The target is a DUF2853 family protein from Robiginitomaculaceae, and the binder is a nanobody. Residues are counted sequentially along each chain.

Target sequence: MAKTREYDADADNATVTKVEKYLGGSLANKDAKYVSCSDETELDTIVKGFMKKKLGVDDKDAALEKVKAVCTTMKPTRMKNRVTFYYLLAKNEGKLGEF

Starting nanobody: DVQLVESGGGLVQAGGSLRVSCAASGRTFLIGSVGWFRQAPGKEREFVAAINWSDGSTYYADSVKGRFTISRDSAKNTVYLQMNSLKPEDTAVYYCAADADLGPEISRDEKRYDYWGQGTQVTVSS

Predicted complex (target, then binder):
């Protein structure tokens, strides 16, 4: 919650919690807690999974640019929290209400 | 990336049991669900069972419900399909597949799945 508000001051607890619940038990794995923006395979997985299947961004190149934009937004933070990352992706697509 | 390898297929008598395994390697923290599909000669590939990696929820095709059990071992990054009361109609190549979306959705649609194994042959003799 506090980490998400570093990047969106208007983030509310209920919406961030819905993103957390979407990710569910995946977050128990320490490798899944953070997004590695230098790992092209991880970014591609976000593109073909979350971006395409949840957020409806079918164009692979457009989706990758949107994922990289969040990487830039979060750049000061080396350990990019996955809940925050996914929250920002959904916010940028205007889809926070779809959780 | 994520690689899936099936094993445990073989020849078994009708009424018998067999367990097939799907071992995941690579970036296994990037998969949300694992499904089993099967394809008999001359038929379309059909859904068998799936498990959500994170919450352990399961879903079965009607044709196998009560006879097959899907389970996981997170420590080994492996999904199992325990097949009991096998029938000749269960003869097929069994494929495991994984969904790149970490969310809770389990799908019967093979097009949803992004990673596929090579398959393992299960043959049930009468």
């Amino acid at each position: 919650m506090a980490k998400t508000r570093e990047y969106d001051a208007d983030a509310d607890n209920a919406t961030v919690t819905k993103v957390e619940k979407y990710l569910g038990g995946s977050l128990a794995n320490k490798d899944a807690k953070y997004v590695s923006c230098s790992d092209e395979t991880e970014l591609d997985t976000i593109v073909k999974g979350f971006m395409k299947k949840k957020l409806g961004v079918d164009d692979k190149d457009a989706a990758l640019e949107k994922v990289k934009a969040v990487c830039t937004t979060m750049k000061p933070t080396r350990m990019k929290n996955r809940v925050t990352f996914y929250y920002l992706l959904a916010k940028n697509e205007g889809k926070l209400g779809e959780f | 990336d994520v690689q899936l390898v099936e094993s445990g297929g073989g020849l078994v008598q009708a009424g018998g049991s067999l367990r097939v395994s799907c071992a995941a390697s690579g970036r296994t923290f990037l998969i949300g669900s694992v499904g089993w599909f099967r394809q008999a000669p001359g038929k379309e590939r059909e859904f068998v069972a799936a498990i959500n990696w994170s919450d352990g929820s399961t879903y079965y095709a009607d044709s196998v419900k009560g006879r097959f059990t899907i389970s996981r071992d997170s420590a080994k990054n492996t999904v199992y399909l325990q097949m009991n009361s096998l029938k000749p109609e269960d003869t097929a190549v069994y494929y495991c597949a994984a969904d790149a979306d970490l969310g809770p959705e389990i799908s019967r649609d093979e097009k949803r799945y992004d990673y596929w194994g090579q398959g393992t042959q299960v043959t049930v003799s009468s």

All structures and effects here are computational: a score for the modelled interface decides each outcome, and nothing has been measured in an assay.

## Variant 1: S33Q, D101P, R112Y

This variant changes Ser33 in CDR1 and Asp101 and Arg112 in CDR3 of the starting nanobody. Together the edits are predicted to be strongly deleterious, so the start remains the best design so far. Ser33 has no steady contact with the target. Asp101 hydrogen-bonds to the target's Tyr22 and sits against its Gly49, while Arg112 rests on the target's Lys53 and bonds to it through its own backbone, despite the two like charges. The variant's placement is too uncertain for its new contacts to be read. One possible factor is that proline's side chain has no polar group to replace that of Asp101, but the three edits are not separated.

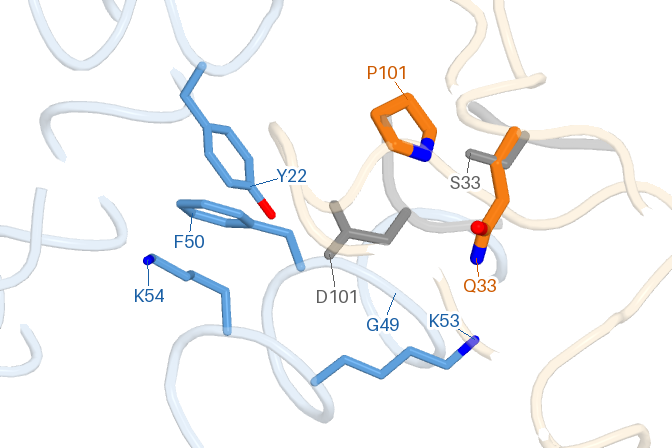
The edits D101P and S33Q near target residues Tyr22, Gly49, Phe50, Lys53 and Lys54, with the old side chains gray, the new ones orange and the target blue. Here and below, any dashes link polar atoms that lie close in one sampled model; the text follows the consensus of the predictions, so the two can differ.

## Variant 2: N52S

A single edit in CDR2 replaces Asn52 with serine. It is computed to be favorable, by a plain margin, and N52S is carried forward. Neither the asparagine nor the serine makes a steady contact with the target, so the contacts do not explain the gain. An indirect effect within the nanobody is possible, but nothing here shows one.

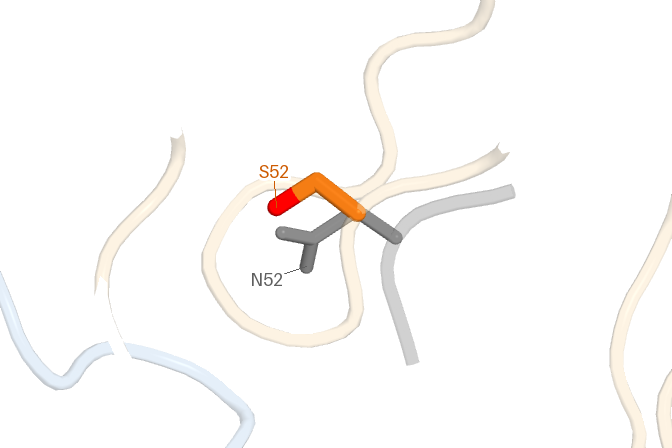
The edit N52S, with no target residue close enough to be drawn.

## Variant 3: L30M, S54T, G103S, R112P

Four edits are added to the best design so far, one each in CDR1 and CDR2 and two in CDR3. The modelled interface deteriorates severely, and none of them is kept. Before the change, Leu30 lies against the target's Glu42 and Thr45. Ser54 hydrogen-bonds through its side chain to the backbone of Tyr22, and its backbone pairs with that of Gly25. Gly103 only grazes Tyr22, and Arg112 holds Lys53 as before. No reliable placement emerges for the variant. R112P may contribute, since proline is rigid and lacks arginine's long side chain, but any of the four could be at fault.

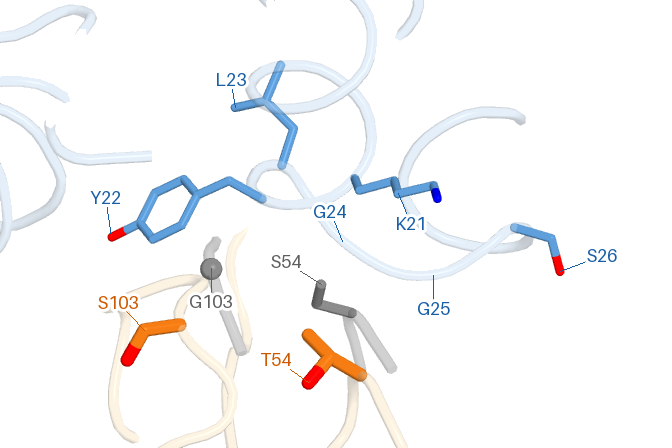
The edits S54T and G103S near target residues Lys21 to Ser26.

## Variant 4: V34M

Here Val34, in CDR1, becomes methionine. The edit is predicted to be neutral, and the best design so far stays unchanged. Neither side chain steadily touches the target. Exchanging one hydrophobic residue for another away from the interface would be expected to matter little.

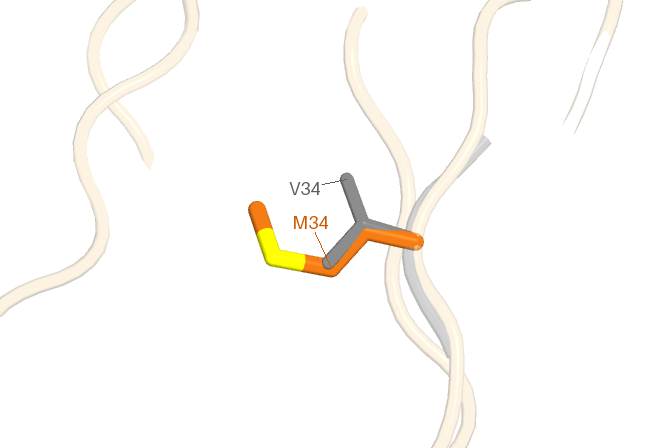
The edit V34M, with no target residue close enough to be drawn.

## Variant 5: A100L

Ala100, in CDR3, is replaced by leucine. This one edit is expected to reduce affinity greatly, and it is dropped. The alanine sits against the target's Lys48, whereas the leucine loses that contact and lies against Thr45 instead. The likely reason is size: the bulkier side chain probably does not fit where alanine did.

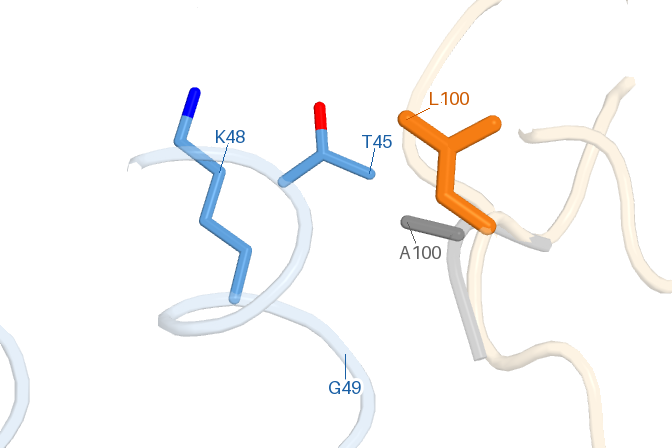
The edit A100L near target residues Thr45, Lys48 and Gly49.

## Variant 6: F29P, L30F, L102A

This variant changes two neighbors in CDR1 and one residue in CDR3. The combination is predicted to be beneficial, by a plain margin, and all three edits join the best design so far. Phe29 gives up contacts with the target's Asn29, Asp31, Ala32 and Glu42, and Pro29 has only a slight touch on Thr45. Leu102 loses its hold on Leu23, Ser26 and Arg82, including a backbone hydrogen bond to Ser26, and Ala102 makes only light contacts. Phe30, in turn, reaches Leu23, Ser26, Leu27, Ala32, Arg82 and Tyr86. Its large aromatic side chain plausibly makes up for the hydrophobic contact lost at 102, though the edits are not tested apart.

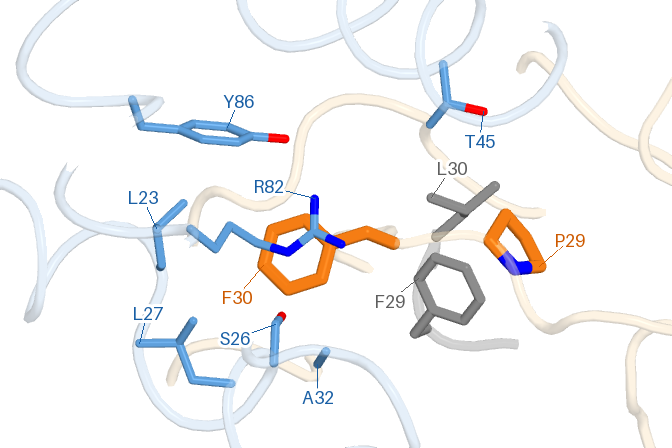
The edits L30F and F29P near target residues including Leu23, Ser26, Ala32, Arg82 and Tyr86.

## Variant 7: G32D, G103P, Y115V

The edits fall on Gly32 in CDR1 and on Gly103 and Tyr115 in CDR3. As a set they are computed to be highly unfavorable, and the best design so far stands. Gly32 lightly touches the target's Ser26, Gly103 does the same to Tyr22, and Tyr115 hydrogen-bonds to Thr45. The variant's own contacts cannot be read with confidence. Valine has neither tyrosine's hydroxyl nor its ring, which may be part of the problem, but the glycine edits could matter as much.

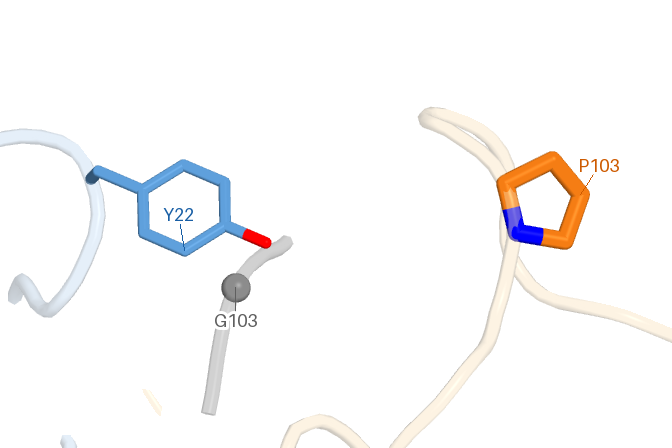
The edit G103P near target residue Tyr22, with the variant laid onto the earlier design's pose.

## Variant 8: D99S

Asp99, in CDR3, becomes serine, with nothing else altered. The modelled interface deteriorates sharply, and the aspartate stays. Asp99 forms a salt bridge with the target's Lys53, and Ser99 keeps only a hydrogen bond to it. Nearby, Asp101 loses its contact with Gly49. Serine is polar but uncharged, so the loss of charge pairing with the lysine probably accounts for much of the drop.

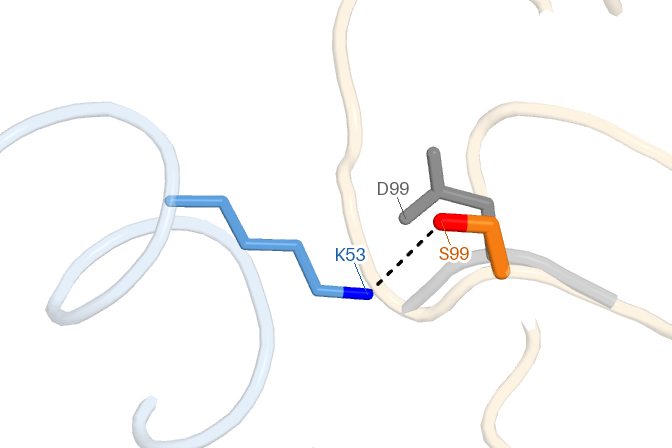
The edit D99S near target residue Lys53.

## Variant 9: F30T, A102S, G103N, Y115E

One CDR1 edit is combined with three in CDR3. The result is predicted to be strongly deleterious, and the best design so far is unchanged. Phe30 covers a broad patch of the target from Leu23 to Tyr86, Ala102 and Gly103 touch it lightly, and Tyr115 bonds to Thr45. The variant has no dependable placement. With only a small residue at 102, replacing Phe30 with the smaller, more polar threonine may leave that patch poorly covered, although the other edits may also contribute.

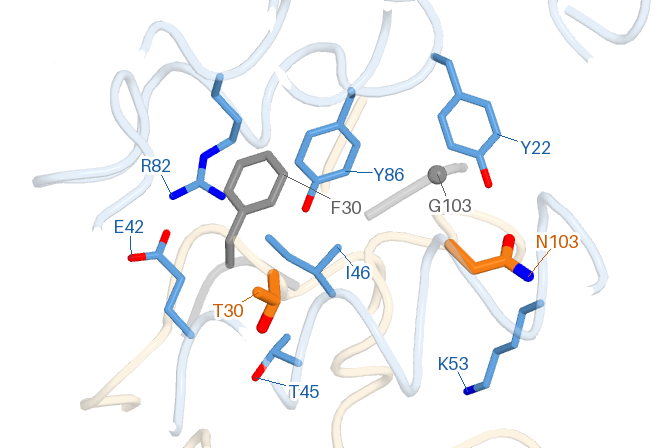
The edits F30T and G103N near target residues including Tyr22, Thr45, Arg82 and Tyr86, with the variant laid onto the earlier design's pose.

## Variant 10: P29F, G32S, S54N, G103S

These four edits span all three CDRs, and P29F restores the starting phenylalanine. Together they are expected to reduce affinity greatly, so none is adopted. Pro29, Gly32 and Gly103 make only light contacts with the target, while Ser54 holds the backbones of Tyr22 and Gly25. The new pose is too uncertain to interpret. Asparagine can still hydrogen-bond, but it is larger than serine and may not fit at 54. The variant does not show which edit does the harm.

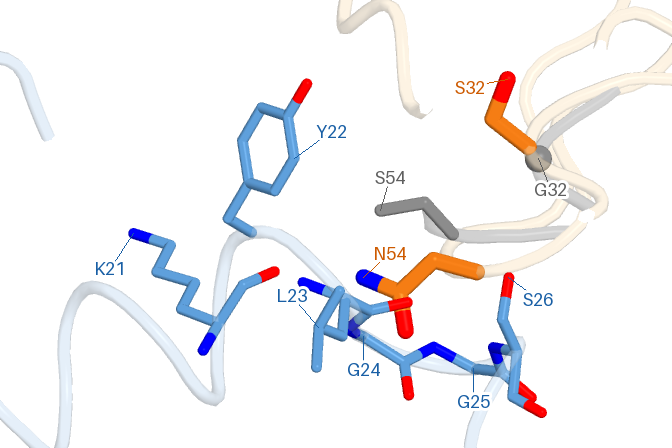
The edits S54N and G32S near target residues Lys21 to Ser26, with the variant laid onto the earlier design's pose.

## Variant 11: G103Q

Gly103, in CDR3, is changed to glutamine on its own. The edit is computed to be very unfavorable, and glycine is retained. The glycine's slight touch on the target's Tyr22 disappears, and Gln103 finds no steady partner. Contacts elsewhere also go: Phe30 with Ala32, the backbone pairing of Trp53 with Ser26, and the Ser54 side-chain bond to the backbone of Tyr22. A long side chain probably does not fit here and disturbs its surroundings.

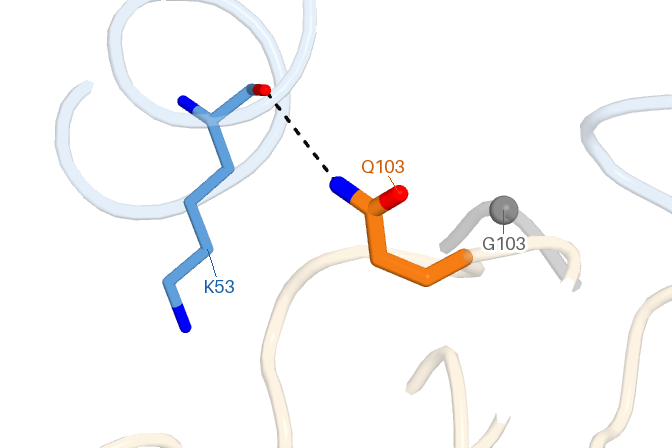
The edit G103Q near target residue Lys53, with the old binder laid onto the new pose.

## Variant 12: P29F, F30N, W53K, A102L

This variant restores the starting residues at 29 and 102 and brings new ones to 30 in CDR1 and 53 in CDR2. The modelled interface improves by a plain margin, and all four edits enter the best design so far. Phe29 again meets the target's Asn29, Asp31 and Ala32, and Leu102 regains Leu23, Ser26 and Arg82 along with its backbone bond to Ser26. Asn30 trades the broad contacts of Phe30 for a hydrogen bond to Thr45. The binder's new Lys53 still rests on Ser26 but loses tryptophan's backbone pairing there. The return of hydrophobic contact through Leu102 may be what allows a polar residue at 30, but the four edits are not separated.

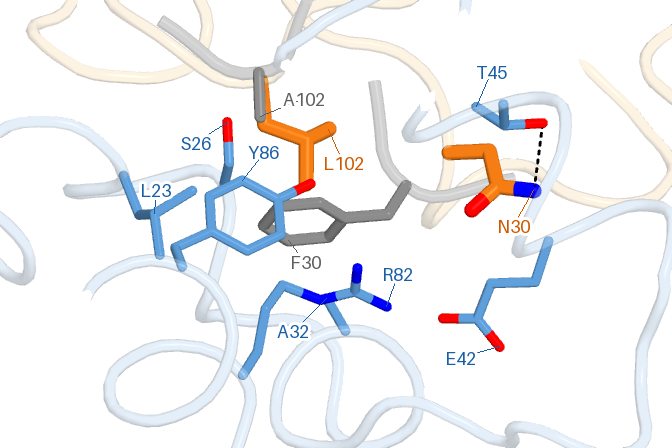
The edits F30N and A102L near target residues including Leu23, Ser26, Thr45, Arg82 and Tyr86.

## Variant 13: R27W, S54G, D101F, G103H

The edits touch CDR1, CDR2 and, twice, CDR3. This set is predicted to be strongly deleterious, and the best design so far holds. Arg27 forms a salt bridge with the target's Asp39 and lies against Thr41. Ser54 bonds to the backbone of Tyr22, Asp101 bonds to Tyr22 itself, and Gly103 lightly touches the same residue. No trustworthy contacts can be assigned afterward. Tryptophan cannot replace arginine's charge opposite Asp39, which is one likely cost among several.

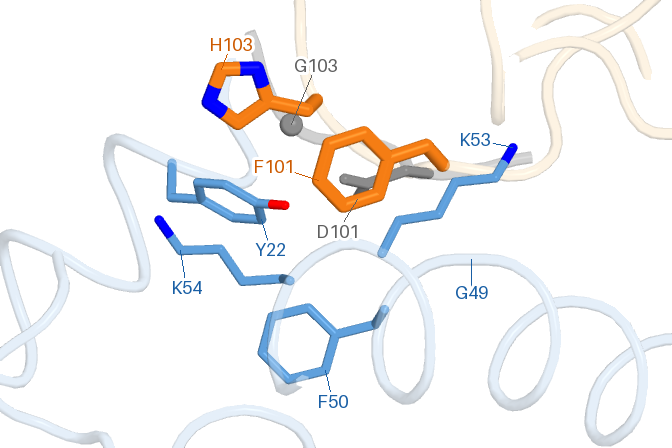
The edits D101F and G103H near target residues Tyr22, Gly49, Phe50, Lys53 and Lys54.

## Variant 14: F29M, S54R, G103S

One residue changes in each CDR. The trio is computed to be highly unfavorable, and nothing is carried forward. Phe29 contacts the target's Asn29, Asp31 and Ala32, Ser54 keeps its bonds to the backbones of Tyr22 and Gly25, and Gly103 sits lightly by Tyr22. The variant's pose is unreliable. Arginine is far larger than serine and could disrupt the close contact at 54, but the blame cannot be assigned to one edit.

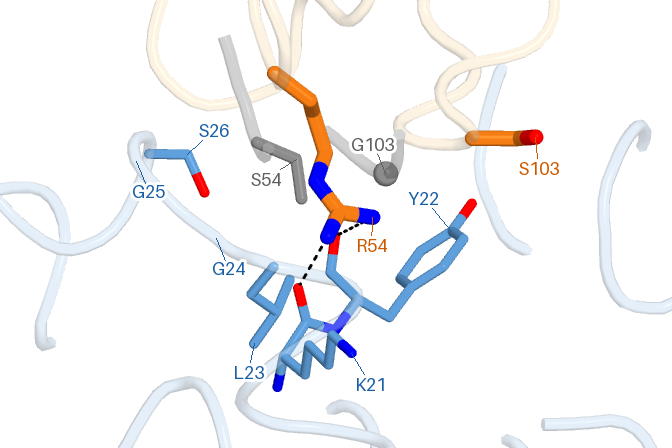
The edits S54R and G103S near target residues Lys21 to Ser26.

## Variant 15: L102F

Leu102, in CDR3, is replaced by phenylalanine. The edit is expected to reduce affinity, plainly but not drastically, and leucine stays. Phe102 keeps every contact leucine had: Leu23, Ser26 and Arg82, plus the backbone bond to Ser26. The changes are elsewhere. Arg27 loses Thr41 and Phe29 loses Asn29, while Asp1 and Tyr115 gain hydrogen bonds to Thr41 and Thr45. The larger ring may shift the binder slightly, but the contacts alone do not settle why the prediction worsens.

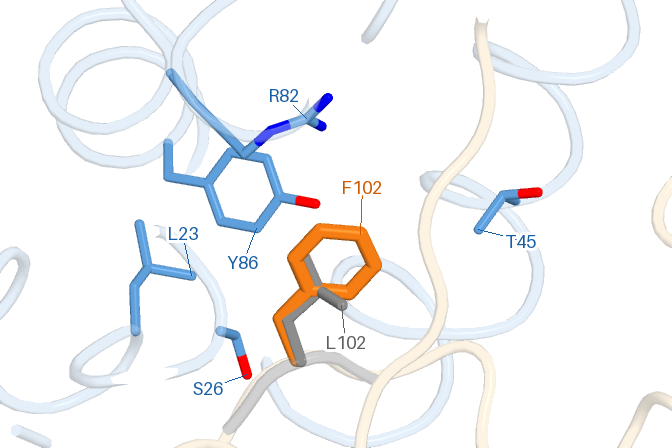
The edit L102F near target residues Leu23, Ser26, Thr45, Arg82 and Tyr86.

## Variant 16: S54I

Ser54, in CDR2, becomes isoleucine, with no other edit. The modelled interface deteriorates severely, and serine is kept. Both of its hydrogen bonds, to the backbones of the target's Tyr22 and Gly25, are lost, and Ile54 rests against Gly24 instead. The backbone bond from Leu102 to Ser26 goes too. Isoleucine's side chain cannot hydrogen-bond, so it probably cannot satisfy the polar backbone that serine meets.

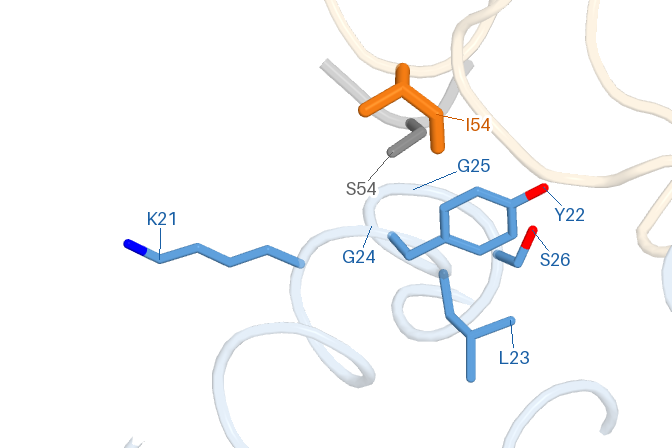
The edit S54I near target residues Lys21 to Ser26.

## Variant 17: R27L, D101S, R112S, Y115W

One CDR1 edit joins three in CDR3. In combination they are predicted to be strongly deleterious, and the best design so far is unchanged. Arg27 pairs with the target's Asp39, Asp101 bonds to Tyr22, Arg112 holds Lys53 through its backbone, and Tyr115 bonds to Lys48. The variant yields no contacts that can be relied on. Leucine removes the positive charge facing Asp39, a probable loss, though its share of the effect is unknown.

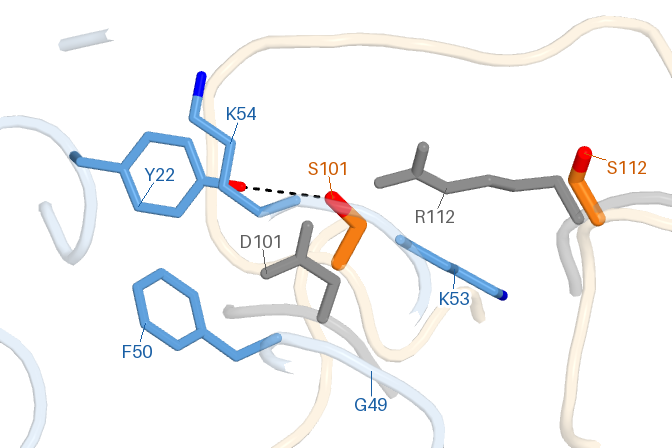
The edits D101S and R112S near target residues Tyr22, Gly49, Phe50, Lys53 and Lys54.

## The final design

The overall best is the design from variant 12. It differs from the start by L30N, N52S and W53K, and is predicted to be far better.

Final nanobody: DVQLVESGGGLVQAGGSLRVSCAASGRTFNIGSVGWFRQAPGKEREFVAAISKSDGSTYYADSVKGRFTISRDSAKNTVYLQMNSLKPEDTAVYYCAADADLGPEISRDEKRYDYWGQGTQVTVSS

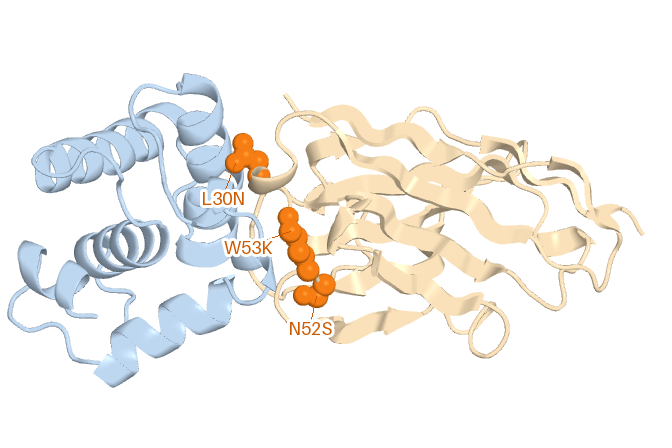
The whole final complex, with the target pale blue, the binder pale orange and the side chains that differ from the start shown as orange spheres.

## What this target wants from a binder

The predictions favor a negative charge at binder position 99, facing the target's Lys53; serine there is not enough. They favor a small residue at 100, where leucine fails, and glycine at 103, where glutamine fails alone and every other replacement fails in company. At 54 they favor serine, which is small and able to hydrogen-bond to the target's backbone around Tyr22. Isoleucine fails there alone, and the other replacements fail only within groups.

Positions 30 and 102 are best considered together. Phenylalanine at 30 works with alanine at 102, and asparagine at 30 works with leucine at 102, which suggests that at least one of them should supply hydrophobic contact near Leu23 and Ser26. Phenylalanine at 102 is worse than leucine in the final setting. Position 29 accepts phenylalanine or proline in successful combinations.

Keeping Arg27 opposite Asp39, along with Asp101, Arg112 and Tyr115, is the cautious choice, since every variant that changes them fails, but always with several edits at once. Lysine at 53 is supported only as part of a group. Serine at 52 helps on its own, for reasons the contacts do not reveal. The main things to avoid are bulk at 100 and 103, loss of charge at 99, and a purely hydrophobic side chain at 54.